Q: The target is a hydrogenase maturation protease from Bacillota.

Target sequence: MKRIMVLGIGNLLMQDDGVGVHVIRMLEKLDLPPEVELVDGGTNSYDLLDFFSRADICIVVDAMQGGGVPGTIYRAPLEELGLTPDTNIVSLHEISFADAVYMLKLEGYDPQVIVYGVEPERVGLGIELTPCLARQVPRIVELIQQDIAEMLS

Starting minibinder: DDDDEDTPDGKKRKMKKIQLVFSVFMLIKFIYIFFKSKDKKLRLEAVAHILELIIRIPELIEELGLNDKSFIKVLKKRGKKMLDYQIKQMEKIQ

The predicted pose of the binder on its target:
Amino acid sequence: MKRIMVLGIGNLLMQDDGVGVHVIRMLEKLDLPPEVELVDGGTNSYDLLDFFSRADICIVVDAMQGGGVPGTIYRAPLEELGLTPDTNIVSLHEISFADAVYMLKLEGYDPQVIVYGVEPERVGLGIELTPCLARQVPRIVELIQQDIAEMLS
Amino acid sequence: DDDDEDTPDGKKRKMKKIQLVFSVFMLIKFIYIFFKSKDKKLRLEAVAHILELIIRIPELIEELGLNDKSFIKVLKKRGKKMLDYQIKQMEKIQ
Repeated sequence: MKRIMVLGIGNLLMQDDGVGVHVIRMLEKLDLPPEVELVDGGTNSYDLLDFFSRADICIVVDAMQGGGVPGTIYRAPLEELGLTPDTNIVSLHEISFADAVYMLKLEGYDPQVIVYGVEPERVGLGIELTPCLARQVPRIVELIQQDIAEMLS
Repeated sequence: DDDDEDTPDGKKRKMKKIQLVFSVFMLIKFIYIFFKSKDKKLRLEAVAHILELIIRIPELIEELGLNDKSFIKVLKKRGKKMLDYQIKQMEKIQ
């Protein structure tokens, strides 16, 4: 049985940096296939190695600065992203999860990782997404459901 | 060195060794980021991660029951591949 993980990362207390967690919270309300595990990863990727080691496919949702307008949705395999302090990251947790996945690959695990990045409008103290990003959460959820359906067909 | 990595207990112990090596590497990486970054927010975030790892690494060492020699052995065995990867990735960055 193919094991699919959907992992939301980011800081729920930092407005749009929490978008991944908000996506997970919406997915939790849906009736998803039993192959799917939903994980609220927060900002601490150091303890997520066990989750990554159990998944065949991992879909990660996170805020990402890709140079688009706020609310732009990016979708790419992890290996196509150049996550460095100077580029596509909103915070250092993106670097941590990328390196965690690579460490696992070195140890013989082979998860396939797809990243949904969402361009933030505002990152600062606050538990609510900006209206711009809040509107994008249902769209991301729909895209993830389409991915899950394709991965299971 | 890792007698029964295929048993459930052996798989858990292997994962803790991987977590230990990863944590040590990330500590070094966040220290590097702290000194190289000009972004105050990233520097403060790096400090938070550094402090977290300073706490977590001794916990992992204790959970694994490692002494100084066995700790170094774990780092040598599993850390070289991660270092080689980071060197290769940095070569890709202009």

A: All structures and binding effects here are computed, not measured.

Q: The first design makes two replacements in the binder, Q19M and L42F. Gln19 touches the target's Leu49, and Leu42 its Leu92. Is that a gain or a loss for binding?

A: Neither, by prediction, so the starting design remains the running best. Met19 still touches Leu49, while Phe42 adds the target's Pro85, Ile89 and Ser91 to no evident benefit.

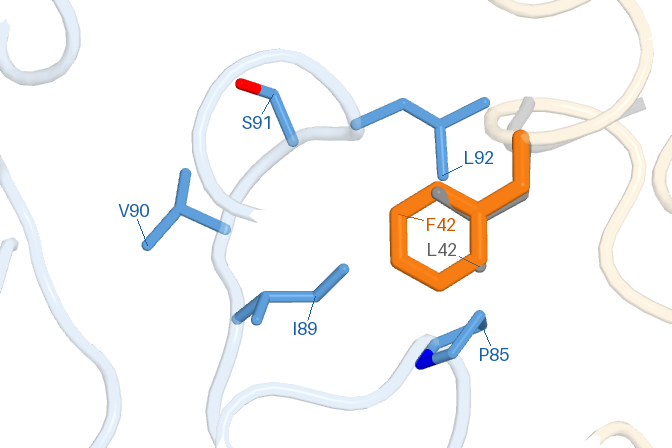
L42F beside the target's Ile89 and Leu92, with the old side chain gray, the new one orange and target residues blue. These views use one predicted model apiece and draw its polar contacts as dashes; the text follows the consensus of the predictions, so the two can differ.

Q: Binder Glu45, in helix 2, touches the target's Ser91 and Leu92 and hydrogen-bonds to the Leu92 backbone. Does E45W hold on more tightly?

A: No, its predicted grip loosens. Trp45 keeps the hydrogen bond and reaches the target's His93, but binder Phe30 and His49 lose Leu92, perhaps crowded by the ring.

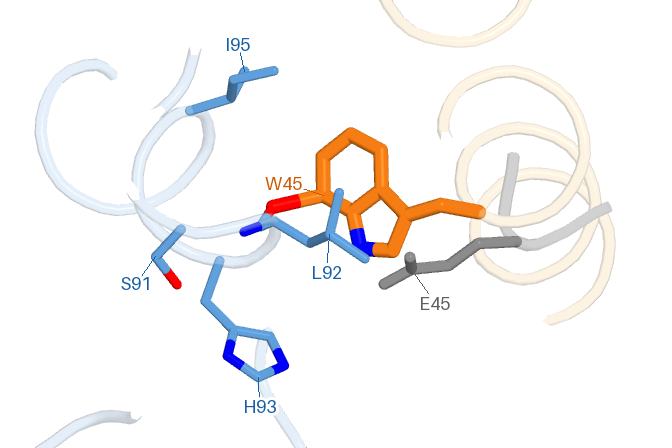
E45W with the target's Ser91, Leu92 and His93.

Q: Do Q19K and M82F reduce affinity? Gln19 touches the target's Leu49, and Met82, in helix 3, its Met103.

A: No, computed affinity rises, making this the running best. Lys19 adds a salt bridge to the target's Asp50, and Phe82 spreads across its Asp99, Tyr102, Met103 and Leu106. Either charge pairing or broader packing could be responsible.

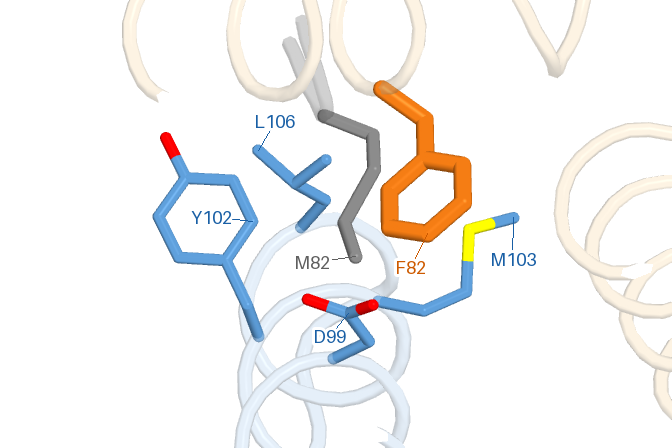
M82F with the target's Asp99, Tyr102, Met103 and Leu106.

Q: Binder Ile18, in helix 1, rests against the target's Met103 and Glu107. Is I18K a gain or a loss?

A: A large predicted loss. Lys18 forms a salt bridge with Glu107 but leaves Met103. The charge pair apparently cannot make up for the nonpolar packing.

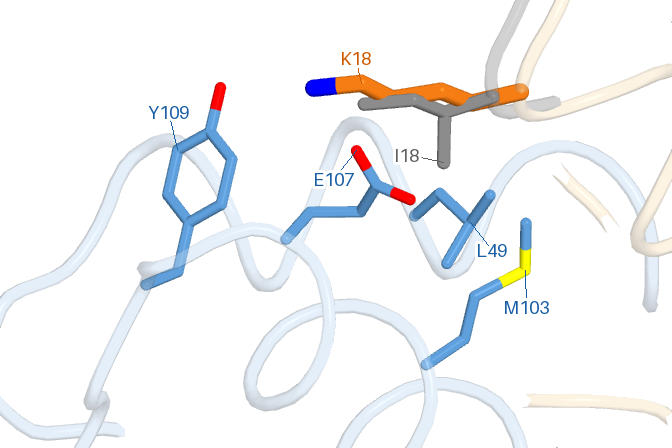
I18K with the target's Met103 and Glu107.

Q: Do I18V and F82R tighten the hold? Ile18 touches the target's Met103 and Glu107, and Phe82 covers the patch around its Tyr102.

A: No, the modelled hold weakens. Val18 keeps both partners. Arg82 pairs with the target's Asp99 but gives up Tyr102 and Leu106, a plausible cost, though the smaller valine may contribute.

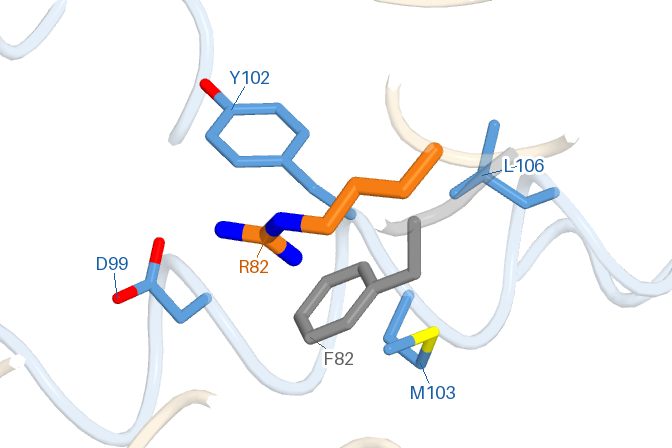
F82R with the target's Asp99, Tyr102, Met103 and Leu106.

Q: Does F82V alone reduce affinity, given that Phe82 touches the target's Asp99, Tyr102, Met103 and Leu106?

A: Yes, predicted affinity falls. Val82 reaches only Met103, suggesting that this position needs size as well as nonpolar character.

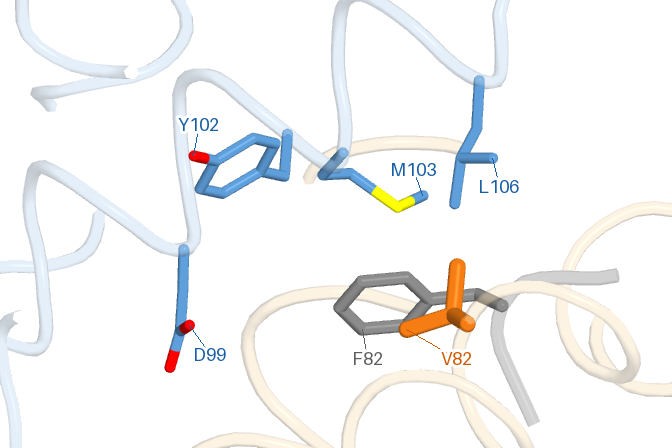
F82V with the target's Tyr102, Met103 and Leu106.

Q: Ile18 touches the target's Met103 and Glu107, while Lys19 touches its Leu49 and pairs with Asp50. Are I18A and K19L together a gain or a loss?

A: A predicted loss. Ala18 falls short of Met103, and Leu19 lies against the target's Tyr46 and Leu49 with no salt bridge. Either missing interaction could matter.

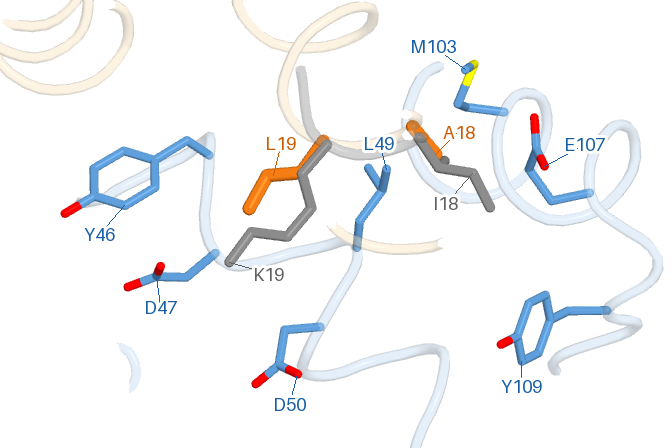
K19L and I18A with the target's Tyr46, Leu49, Asp50, Met103 and Glu107.

Q: Binder Met15 touches the target's Leu49 and Tyr109, and Ile33 its Leu92. Do M15L and I33K bind more tightly?

A: No, weaker binding is expected. Leu15 shifts to the target's Ser53, Lys33 finds no lasting partner, and binder Glu45 loses Leu92. Nonpolar packing probably suffers at both ends of helix 1.

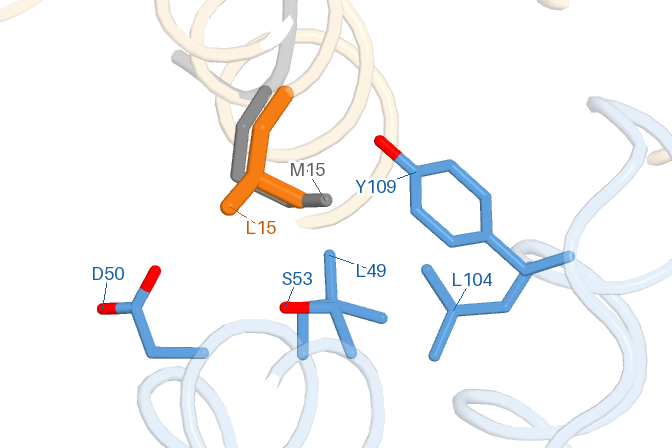
M15L with the target's Leu49, Ser53 and Tyr109.

Q: Binder Ala46 grazes the target's Leu92, while Tyr85 hydrogen-bonds to its Asp99 and leans on Tyr102. Do A46S and Y85P reduce affinity?

A: Yes, computed affinity drops. Ser46 still only grazes Leu92. Pro85 loses the hydrogen bond and hardly reaches Tyr102, and binder Gln86 loses its own bond to Asp99. Proline may disturb helix 3, though its effect is not isolated.

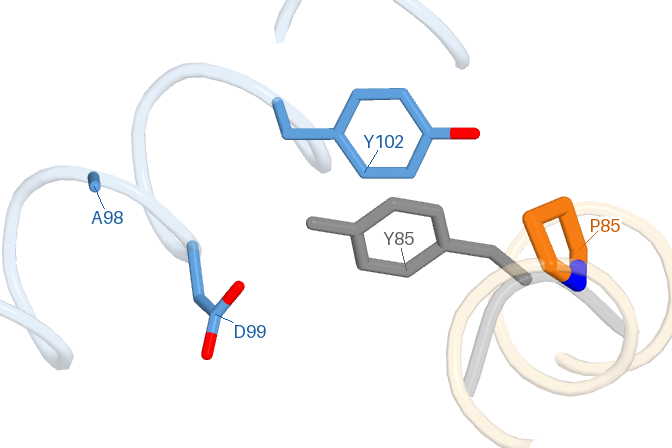
Y85P with the target's Asp99 and Tyr102.

Q: Binder Ser23, in helix 1, only brushes the target's Tyr46. Is S23N a gain or a loss?

A: A predicted gain, and it becomes the running best. Asn23 packs against Tyr46 and hydrogen-bonds to its backbone, and binder Lys19 now touches Tyr46 too. The longer amide likely spans a gap that serine cannot.

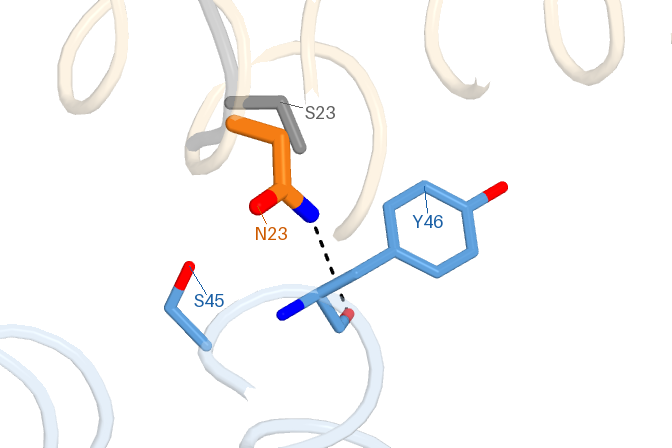
S23N with the target's Ser45 and Tyr46.

Q: Lys19 now forms salt bridges with the target's Asp47 and Asp50, and binder His49 touches its Leu92. Do K19M and H49F strengthen the grip?

A: No, the modelled grip slackens. Met19 touches the target's Asp47 and Leu49, and Phe49 adds its His93. Losing the positive charge beside two aspartates is a likely cause, but the phenylalanine may share the blame.

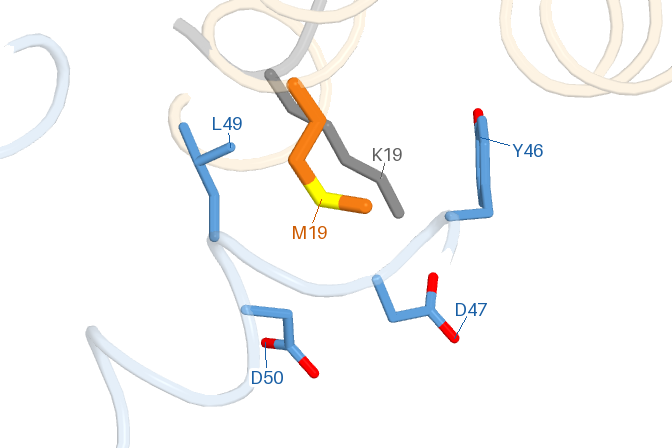
K19M with the target's Asp47, Leu49 and Asp50.

Q: Binder Ser37, in a loop, has no stable contact, and His49 touches the target's Leu92. Do S37K and H49Q reduce affinity?

A: No, predicted affinity increases, and both join the running best. Gln49 hydrogen-bonds to the backbone of the target's Thr43 and Ser45 and touches Asn44, while Lys37 just skims its Asp86 and Thr87. An amide seems to suit that exposed loop backbone, though the lysine may help too.

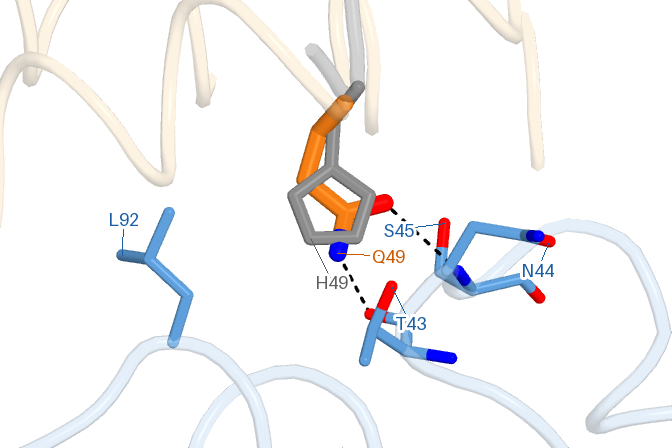
H49Q with the target's Thr43, Asn44, Ser45 and Leu92.

Q: Binder Gln86 hydrogen-bonds to the target's Asp99, and Lys92 has no regular partner. Are Q86Y and K92Y a gain or a loss?

A: A computed loss. Tyr86 makes no lasting contact, while Tyr92 meets the target's Pro85. That peripheral contact may not repay the lost hydrogen bond.

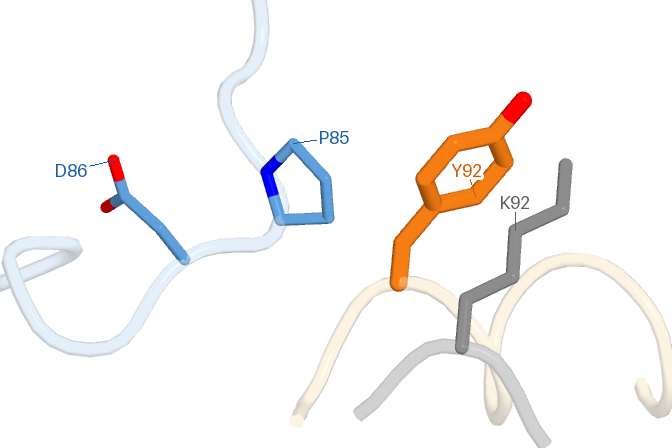
K92Y with the target's Pro85 and Asp86.

Q: Lys19 touches the target's Tyr46 and pairs with its Asp47 and Asp50. Does K19P hold on more tightly?

A: No, its predicted hold is far weaker. Pro19 touches only the target's Leu49. Both salt bridges vanish, and proline, lacking a backbone NH, probably distorts helix 1 as well.

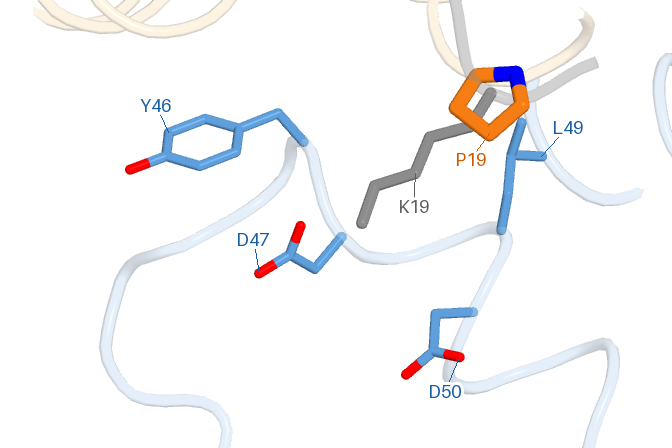
K19P with the target's Asp47, Leu49 and Asp50.

Q: Gln49 bonds to the backbone of the target's Thr43 and Ser45, and binder Arg78 pairs with its Glu107. Do Q49Y and R78K reduce affinity?

A: Yes, predicted affinity falls sharply. Lys78 keeps the salt bridge, whereas Tyr49 trades the hydrogen bonds for packing against the target's Ser45, Leu92 and His93. That trade is the likelier cause, though the two replacements are not separated.

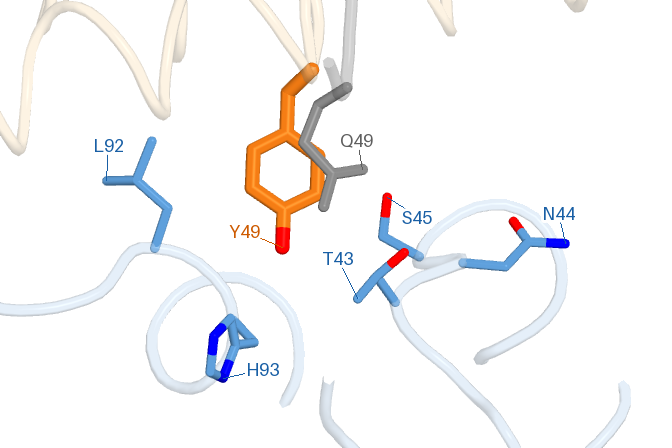
Q49Y with the target's Thr43, Ser45, Leu92 and His93.

Q: Which design is best overall?

A: The one carrying Q19K, S23N, S37K, H49Q and M82F. It is predicted to bind far better than the start, with a confidently modelled interface.

Its sequence: DDDDEDTPDGKKRKMKKIKLVFNVFMLIKFIYIFFKKKDKKLRLEAVAQILELIIRIPELIEELGLNDKSFIKVLKKRGKKFLDYQIKQMEKIQ

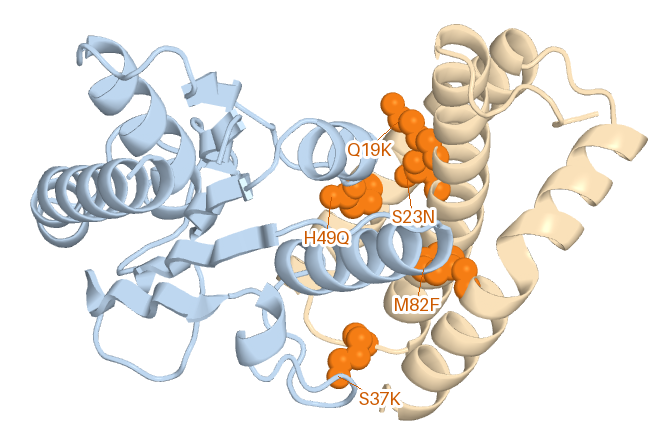
The final complex, with the target pale blue, the binder pale orange and side chains that differ from the start as orange spheres.

Q: What does this target want from a binder?

A: The predictions favor nonpolar packing around the target's Met103, from binder Ile18, Phe22 and a large ring such as Phe82. Binder Phe30, Ile33 and Leu42 cover the target's Leu92, though Phe22 and Phe30 are never varied.

The favored polar groups are a lysine at binder position 19, facing the target's Asp47 and Asp50, and amides at 23 and 49, bonding to its backbone from Thr43 to Tyr46. The best design also keeps binder Lys29, Tyr85 and Gln86 around the target's Asp99, and Arg78 beside its Glu107.

The predictions argue against lysine at binder position 18, a small side chain at 82, tryptophan at 45 and proline in the contacting helices. Aromatic rings at 49 also fare poorly, although they appear only alongside other replacements. A new salt bridge does not seem worth giving up nonpolar packing.